# Side-chain replacements in a minibinder against a Strongyloidea RGS domain-containing protein

A leucine on a loop, cradled by two binder helices, is the most distinctive residue of this site on an RGS domain-containing protein from Strongyloidea. The binder has 77 residues. All structures and outcomes here come from computation, not from measurement.

Target sequence, possibly a single domain: MKNKLGQKYFAEFLKGEYSDENILFWQACEELKREKNAEKIEEKARIIYEDFISILSPKEVSLDSRVREIVNTNMSRPSSATFDEAQNQIYTLMQRDSYPR

Starting binder: PSVMEKLAPYMSQHQRREMKMMFISLFKESGGKGSFEEFANESLKEYYKKYGNKYKPPEAHIRALMRVLWDALKARQ

Predicted structure:
Amino acid sequence: MKNKLGQKYFAEFLKGEYSDENILFWQACEELKREKNAEKIEEKARIIYEDFISILSPKEVSLDSRVREIVNTNMSRPSSATFDEAQNQIYTLMQRDSYPR
Amino acid sequence: PSVMEKLAPYMSQHQRREMKMMFISLFKESGGKGSFEEFANESLKEYYKKYGNKYKPPEAHIRALMRVLWDALKARQ
């Protein structure tokens, strides 16, 4: 699944069809899911939030307000699942953007 | 819809990101001092200096972005 998605969106990124922050965010979330150390999970989650969720980031991904609130709530106790809802939304957007606007 | 989505009919994703980062830089240059109204006035001045009347978003939409940025930046001080 993710190798196919990564190949597809990397090719579309080179053509200018997709934003690279969506792919980078998705990949970072996959890396978080593989992390087992609780302190590293919290550290990685805060980095992901700062890099991709914060409106202050130049790499902010586009999330619905509901999903953003879920992430914000999860940040009080980050886990490997902190960004699952956001990751699903971004994955759906990347699938739809196979047809350029 | 989010503040960035409200601006989408007027400005491309690249232009909205550029504007957002300009406002953040203005906040950082001020050291976060002063009021929101002072931040908004300076940011609007720089917006019109940079873009003129090219995109014509309602000022209220630009101001909503400024408010969200201000609140996020102040929370980090």
């Amino acid at each position: 699944m993710k190798n196919k998605l990564g190949q597809k969106y990397f090719a579309e990124f080179l053509k200018g069809e997709y934003s690279d922050e969506n792919i980078l965010f998705w990949q970072a979330c996959e890396e978080l899911k593989r992390e087992k150390n609780a302190e590293k999970i919290e550290e990685k989650a805060r980095i992901i939030y700062e890099d991709f969720i914060s409106i202050l980031s130049p790499k902010e991904v586009s999330l619905d307000s509901r999903v953003r609130e879920i992430v914000n709530t999860n940040m009080s106790r980050p886990s490997s699942a902190t960004f699952d809802e956001a990751q699903n939304q971004i994955y759906t957007l990347m699938q739809r953007d196979s047809y350029p606007r | 819809p989010s503040v960035m989505e409200k601006l989408a009919p007027y400005m491309s994703q690249h232009q909205r990101r550029e504007m957002k980062m300009m406002f953040i830089s203005l906040f950082k240059e001020s050291g976060g001092k002063g009021s929101f109204e002072e931040f908004a006035n300076e940011s609007l001045k720089e917006y019109y200096k940079k873009y003129g009347n090219k995109y014509k978003p309602p000022e209220a939409h630009i101001r909503a972005l400024m408010r969200v940025l201000w609140d996020a930046l102040k929370a980090r001080q």

Initially, target Leu56 lies against binder Ile24 in helix 2 and Ala72, Leu73 and Arg76 in helix 4. Its neighbour Ile55 meets binder Lys20, Val68 and Leu69. The site also includes the target's acidic Glu21, Glu50, Glu60 and Asp64. Every replacement is made in the binder, starting from the best design so far.

## 1. p.Leu65Lys and p.Leu69Asp

Both replacements fall in helix 4, where binder Leu69 rests against target Ile55 and Leu65 grazes it. The design is predicted to bind far more weakly than the starting binder and is dropped. No reliable complex emerges. Charged groups are probably costly beside the nonpolar isoleucine, although the two effects cannot be separated.

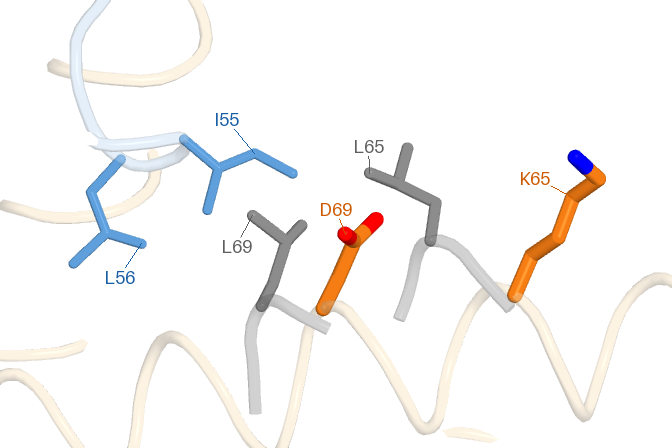
Replacements p.Leu69Asp and p.Leu65Lys, overlaid on the earlier pose near target Ile55 and Leu56, with old side chains gray, new ones orange and target residues blue. Here and below, any dashes link polar atoms that lie close in one sampled model; the text follows the consensus of the predictions, so the two can differ.

## 2. p.Ser2Asn and p.Gln13Arg

Binder Ser2, in a loop, brushes target Ser65, while Gln13 in helix 2 hydrogen-bonds to target Glu21. This design is a better predicted binder, and both replacements are carried forward. Asn2 still only skims the serine, but Arg13 forms a salt bridge with the glutamate. That charge pairing is a plausible source of the gain, though neither replacement is isolated.

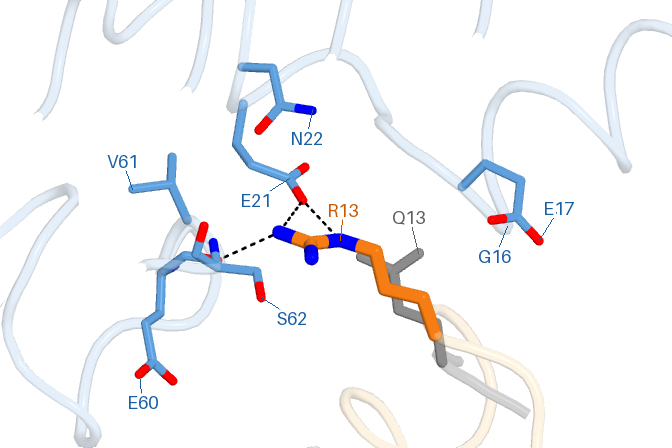
Replacement p.Gln13Arg near target Glu21, Glu60 and Ser62.

## 3. p.Ile24Met, p.Val68Tyr and p.Ala72Met

Binder Ile24 and Ala72 contact target Leu56, and binder Val68 contacts target Ile55. The result is a much poorer predicted binder than design 2, which stays. With no dependable binding arrangement, new contacts cannot be assigned. Longer or bulkier side chains may together overfill the space around the target loop.

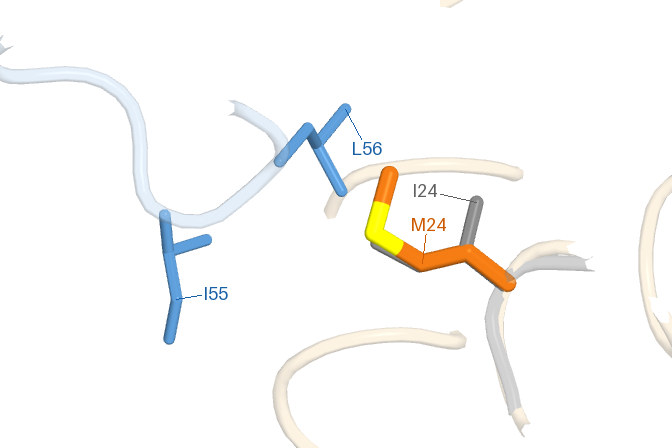
Replacement p.Ile24Met, overlaid on the earlier pose near target Ile55 and Leu56.

## 4. p.Pro1Trp and p.Arg13Glu

Binder Pro1 has no lasting target contact, whereas Arg13 pairs with target Glu21. Predicted to bind more weakly, this design is set aside. Trp1 grazes target Ser65, and Glu13 hydrogen-bonds to target Ser62 but sits near the negative Glu21. Binder Arg17 gains a hydrogen bond to the target Glu60 backbone. Trading a salt bridge for repulsion probably outweighs these additions.

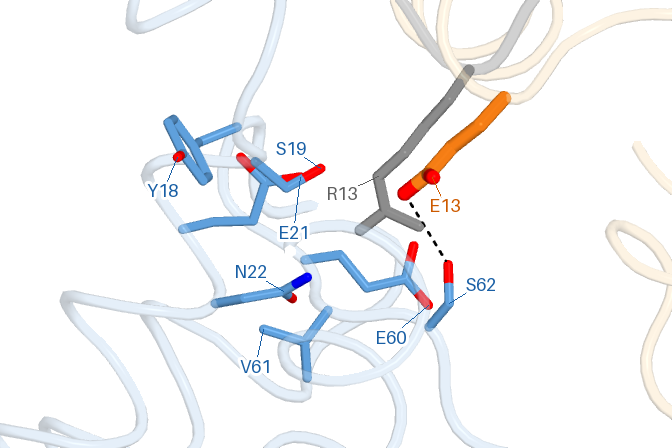
Replacement p.Arg13Glu beside target Glu21, Glu60 and Ser62.

## 5. p.Lys20Ile

Binder Lys20, in helix 2, hydrogen-bonds to the backbone of target Ile55 and Ser57, lies along Ile55 and forms a salt bridge with target Glu60. With isoleucine here, the design is predicted to bind much more weakly, so lysine stays. The binder has no convincing placement, probably because a nonpolar side chain supplies neither the charge nor the hydrogen bonds.

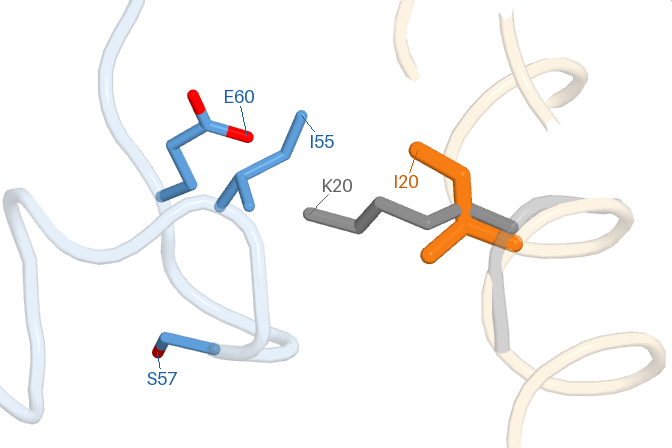
Replacement p.Lys20Ile, superimposed on the earlier pose with target Ile55, Ser57 and Glu60.

## 6. p.His14Arg and p.Arg63Tyr

Neither binder His14 in helix 2 nor Arg63 in helix 4 consistently touches the target. Predicted binding is about the same, and design 2 is retained. Arg14 hydrogen-bonds to the backbone of target Lys15, and binder Asn2 to that of target Leu63, while Tyr63 finds no steady partner. The added bonds may do little more than replace bonds to water.

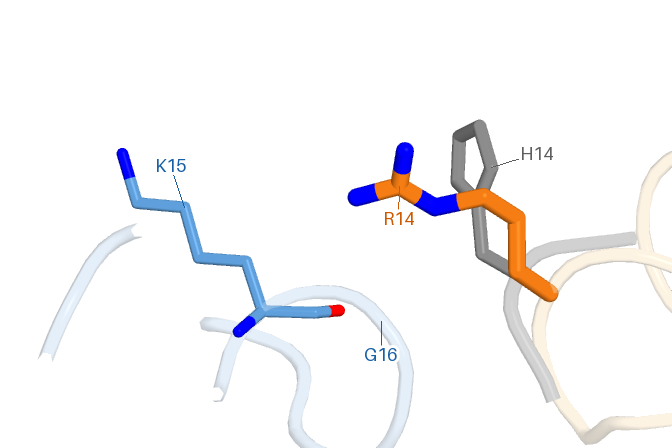
Replacement p.His14Arg near target Lys15 and Gly16.

## 7. p.Ile24Phe

Binder Ile24 sits against target Leu56. Phenylalanine makes a far poorer predicted binder and is not kept. The complex can no longer be modelled with confidence. Both side chains are hydrophobic, so shape is the likely problem: a rigid ring may not fit where isoleucine does.

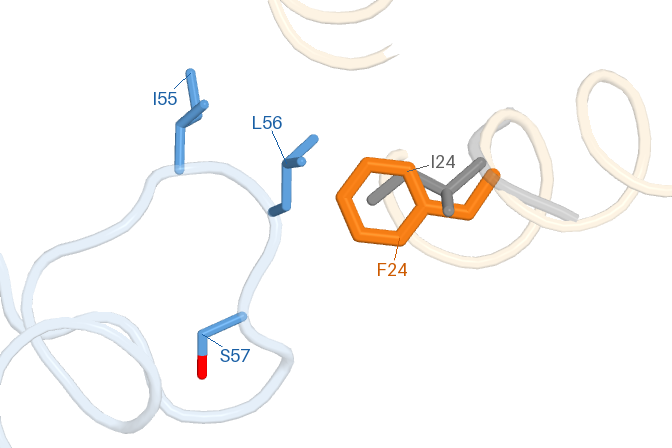
Replacement p.Ile24Phe, overlaid on the earlier pose with target Ile55, Leu56 and Ser57.

## 8. p.Met4Asn, p.Arg13Lys and p.Ser25Glu

Binder Met4 in helix 1 and Ser25 in helix 2 lack stable target contacts, and Arg13 pairs with target Glu21. The combination is predicted to bind more tightly and becomes the best design so far. Asn4 hydrogen-bonds to target Glu60. Lys13 preserves the salt bridge and also reaches the Glu60 backbone, while Glu25 has no regular partner. The added polar contacts may explain the gain, but no single replacement can be credited.

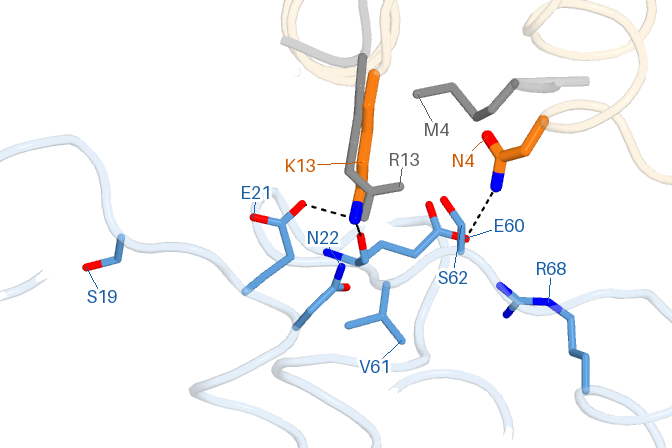
Replacements p.Arg13Lys and p.Met4Asn with target Glu21, Glu60, Ser62 and Arg68.

## 9. p.Ser30Asn

Binder Ser30, in helix 2, makes no persistent target contact. The design is predicted to bind about as tightly as design 8, which remains in place. Asn30 is equally uninvolved, consistent with a position outside the interface.

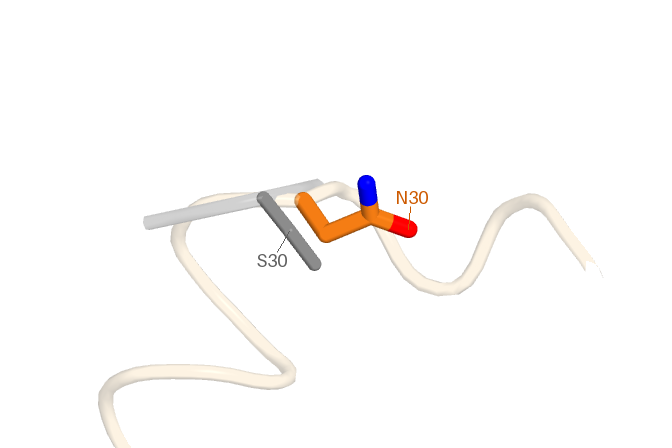
Replacement p.Ser30Asn, with no target residue close enough to draw.

## 10. p.Asn2Ser, p.Asn4Met and p.Met66Ala

Binder Asn2 hydrogen-bonds to the target Leu63 backbone and Asn4 to target Glu60, while Met66 in helix 4 has no steady partner. A poorer predicted binder results, and nothing is carried forward. None of the new residues consistently touches the target. Losing the asparagines' hydrogen bonds is the likely cost, although Ala66 could also affect the binder's own packing.

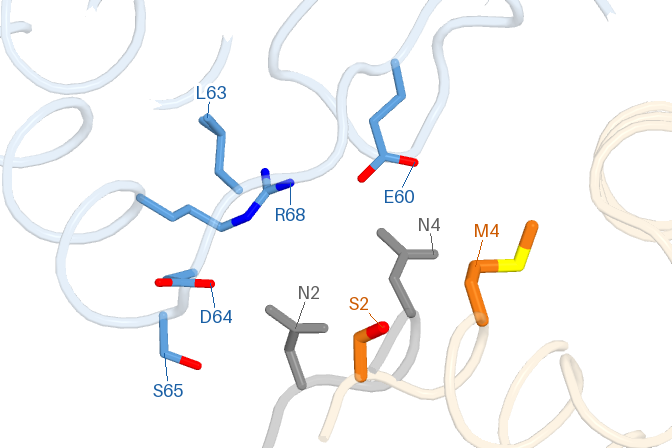
Replacements p.Asn2Ser and p.Asn4Met near target Glu60, Leu63 and Ser65.

## 11. p.Lys20Arg and p.Met21Phe

Binder Lys20 engages target Ile55, Ser57 and Glu60, and its neighbour Met21 rests on target Pro58. The design is predicted to bind far more weakly and is discarded. It yields no trustworthy complex, even though the positive charge is preserved. Arginine's broad tip may not suit the geometry that lysine satisfies, or the phenylalanine may crowd the proline.

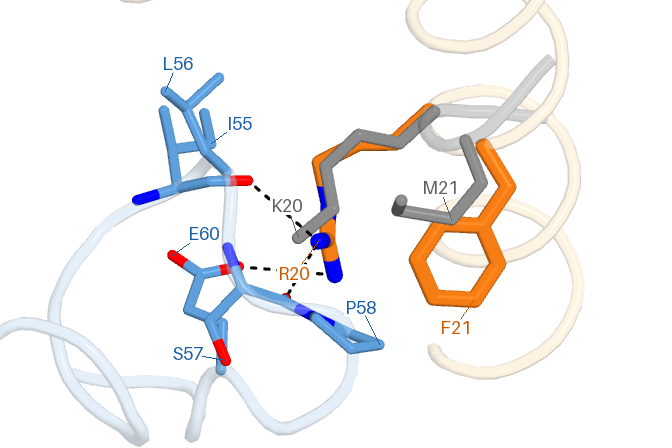
Replacements p.Lys20Arg and p.Met21Phe with target Ile55, Ser57, Pro58 and Glu60.

## 12. p.Lys20Thr and p.Leu69Tyr

Binder Lys20 and Leu69 both touch target Ile55, and the lysine also makes polar bonds along that loop. This is a much poorer predicted binder, so design 8 stands. Its position on the target is uncertain. Threonine is uncharged and probably too short to substitute for lysine, and the tyrosine may add crowding.

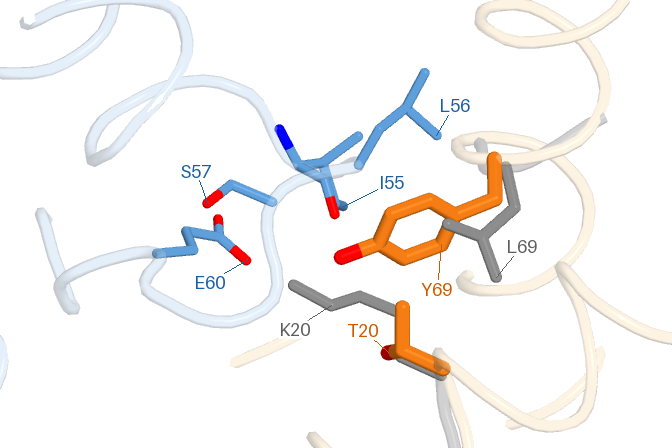
Replacements p.Lys20Thr and p.Leu69Tyr, superimposed on the earlier pose near target Ile55, Leu56, Ser57 and Glu60.

## 13. p.Val68Tyr

Binder Val68, in helix 4, lies against target Ile55. The tyrosine version is predicted to bind more weakly, and valine is retained. Tyr68 still contacts the isoleucine, but binder Asn2 loses its hydrogen bond to the target Leu63 backbone, perhaps because the ring shifts the binder. The larger loss in design 3 therefore probably involves its other replacements too.

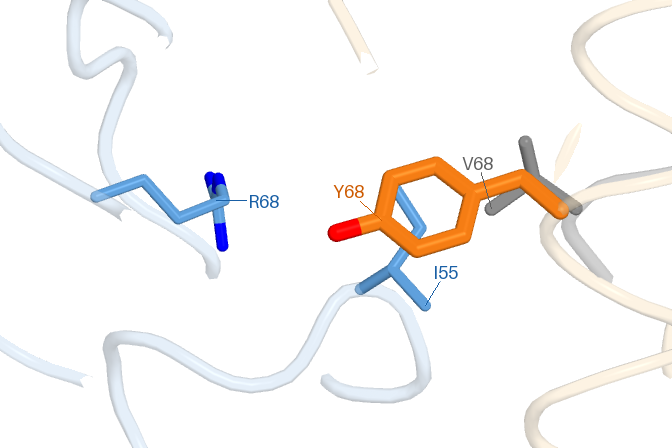
Replacement p.Val68Tyr beside target Ile55 and Arg68.

## 14. p.Lys13His, p.Ile24Leu and p.Ala72Ile

Binder Lys13 bonds to target Glu21 and the Glu60 backbone, while Ile24 and Ala72 meet target Leu56. Together the replacements give a far poorer predicted binder, and none is kept. His13 retains the backbone bond and lies against target Val61 and Ser62, but offers Glu21 a hydrogen bond in place of a salt bridge. Leu24 and Ile72 still touch Leu56, and binder Asn2 gains a hydrogen bond to target Ser65. Lost charge and strained packing may contribute, but the contacts do not explain so large a drop.

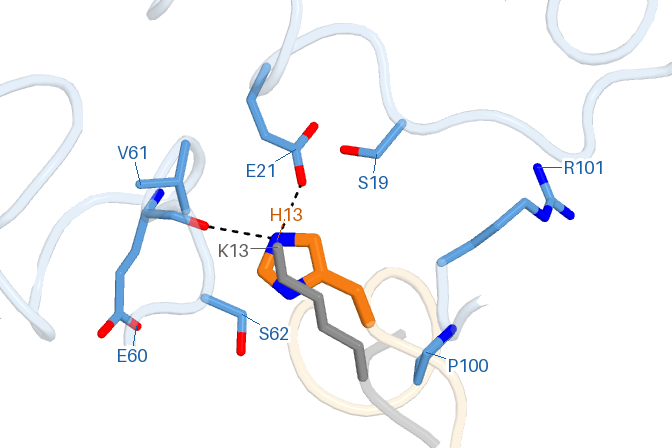
Replacement p.Lys13His with target Glu21, Glu60, Val61 and Ser62.

## 15. p.Lys6Glu

Binder Lys6, in helix 1, has no regular partner on the target. After this charge reversal the design is predicted to bind more weakly, so lysine stays. Glu6 has no regular partner either, and direct contacts do not account for the loss. Longer-range repulsion from the acidic site is one possibility.

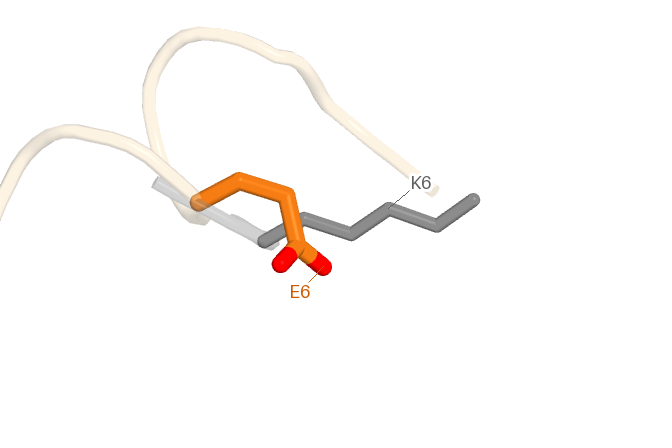
Replacement p.Lys6Glu, with no target residue near enough to show.

## 16. p.Asn2Phe

Binder Asn2 hydrogen-bonds to the backbone of target Leu63. The design is a poorer predicted binder than design 8 and is dropped. Phe2 leans on target Ser65, but the backbone bond disappears, as does the bond from binder Asn4 to target Glu60. Nonpolar contact appears to be an inadequate substitute along this polar stretch.

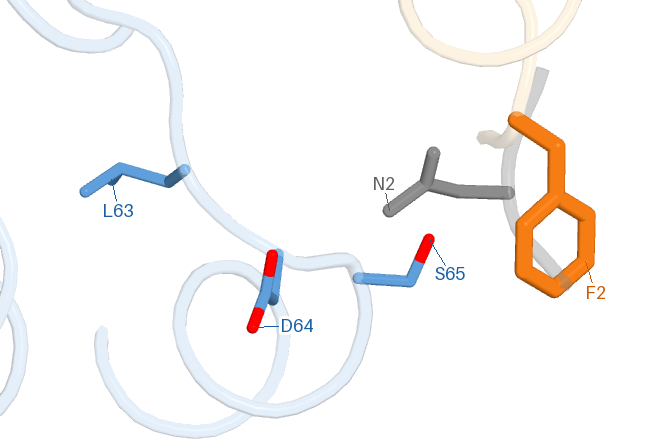
Replacement p.Asn2Phe near target Leu63, Asp64 and Ser65.

## 17. p.Met21Phe and p.Ala72Phe

Binder Met21 touches target Pro58, and binder Ala72 touches target Leu56. The design is predicted to bind much more weakly, and neither replacement is kept. No credible bound arrangement is found. Rings may be too bulky where flexible methionine and small alanine fit, though either replacement could be responsible.

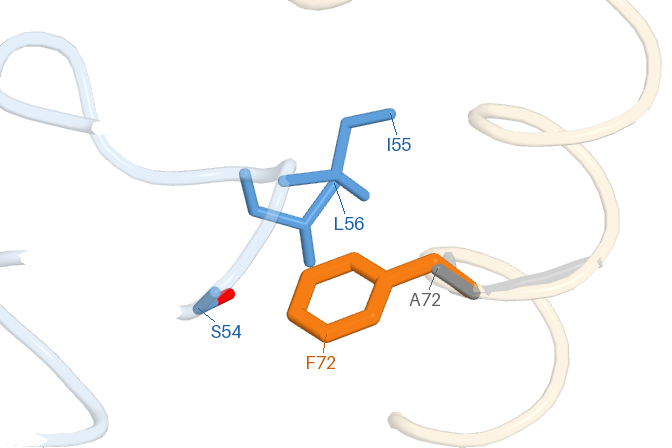
Replacement p.Ala72Phe, overlaid on the earlier pose with target Ser54, Ile55 and Leu56.

## 18. p.Lys13Arg

Binder Lys13 forms a salt bridge with target Glu21 and a hydrogen bond to the target Glu60 backbone. With arginine restored, the design is predicted to bind more tightly than design 8, and the replacement is kept. Arg13 holds the salt bridge but gives up the backbone bond, while binder Arg16 gains a hydrogen bond to target Ser62. Arginine's reach may seat helix 2 more favourably. This suggests that design 8 owes its gain to replacements other than the lysine.

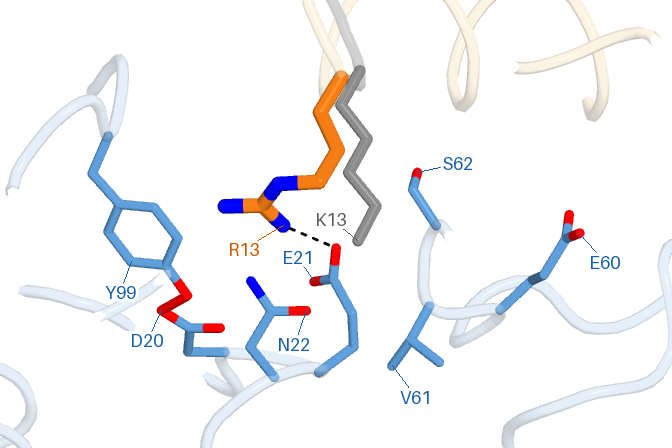
Replacement p.Lys13Arg with target Glu21, Glu60 and Ser62.

## The resulting binder

Design 18 is the best overall and is predicted to bind far more tightly than the starting binder. It carries p.Ser2Asn, p.Met4Asn, p.Gln13Arg and p.Ser25Glu, and its interface is modelled with confidence.

Final binder: PNVNEKLAPYMSRHQRREMKMMFIELFKESGGKGSFEEFANESLKEYYKKYGNKYKPPEAHIRALMRVLWDALKARQ

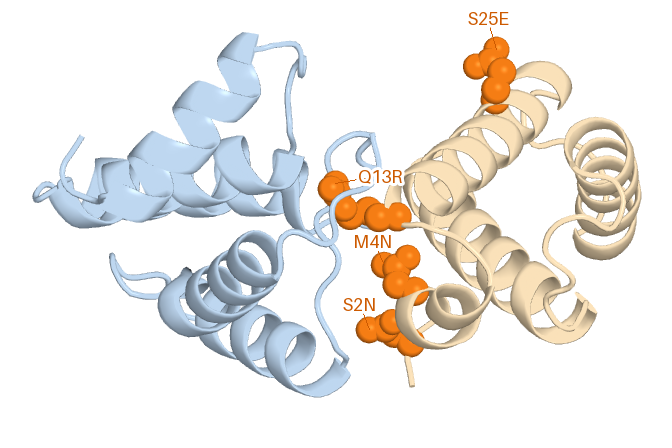
The whole final complex, with the target pale blue, the binder pale orange and side chains that differ from the start as orange spheres.

## What the target wants from a binder

The predictions favour a closely fitted nonpolar centre: binder Val68 and Leu69 against target Ile55, binder Ile24, Ala72 and Leu73 around target Leu56, and binder Met21 on target Pro58. Binder Lys20 ties this loop's backbone to target Glu60, and every design that replaces it is a far poorer predicted binder. Binder Arg76 adds a salt bridge to target Glu50, although neither it nor Leu73 is varied.

Around that centre, the predictions favour polar partners. Binder position 13 suits a positive residue, preferably arginine, which joins Arg17 in pairing with target Glu21. Asparagines suit binder positions 2 and 4, the first hydrogen-bonding to target Leu63 and Ser65 and the second to target Glu60.

The predictions disfavour phenylalanine at binder positions 2 and 24, tyrosine at 68 and glutamate at 6. Less certainly, because the evidence comes from combined replacements, they also disfavour glutamate at 13, phenylalanine at 21, larger residues at 72 and charged residues at 65 and 69.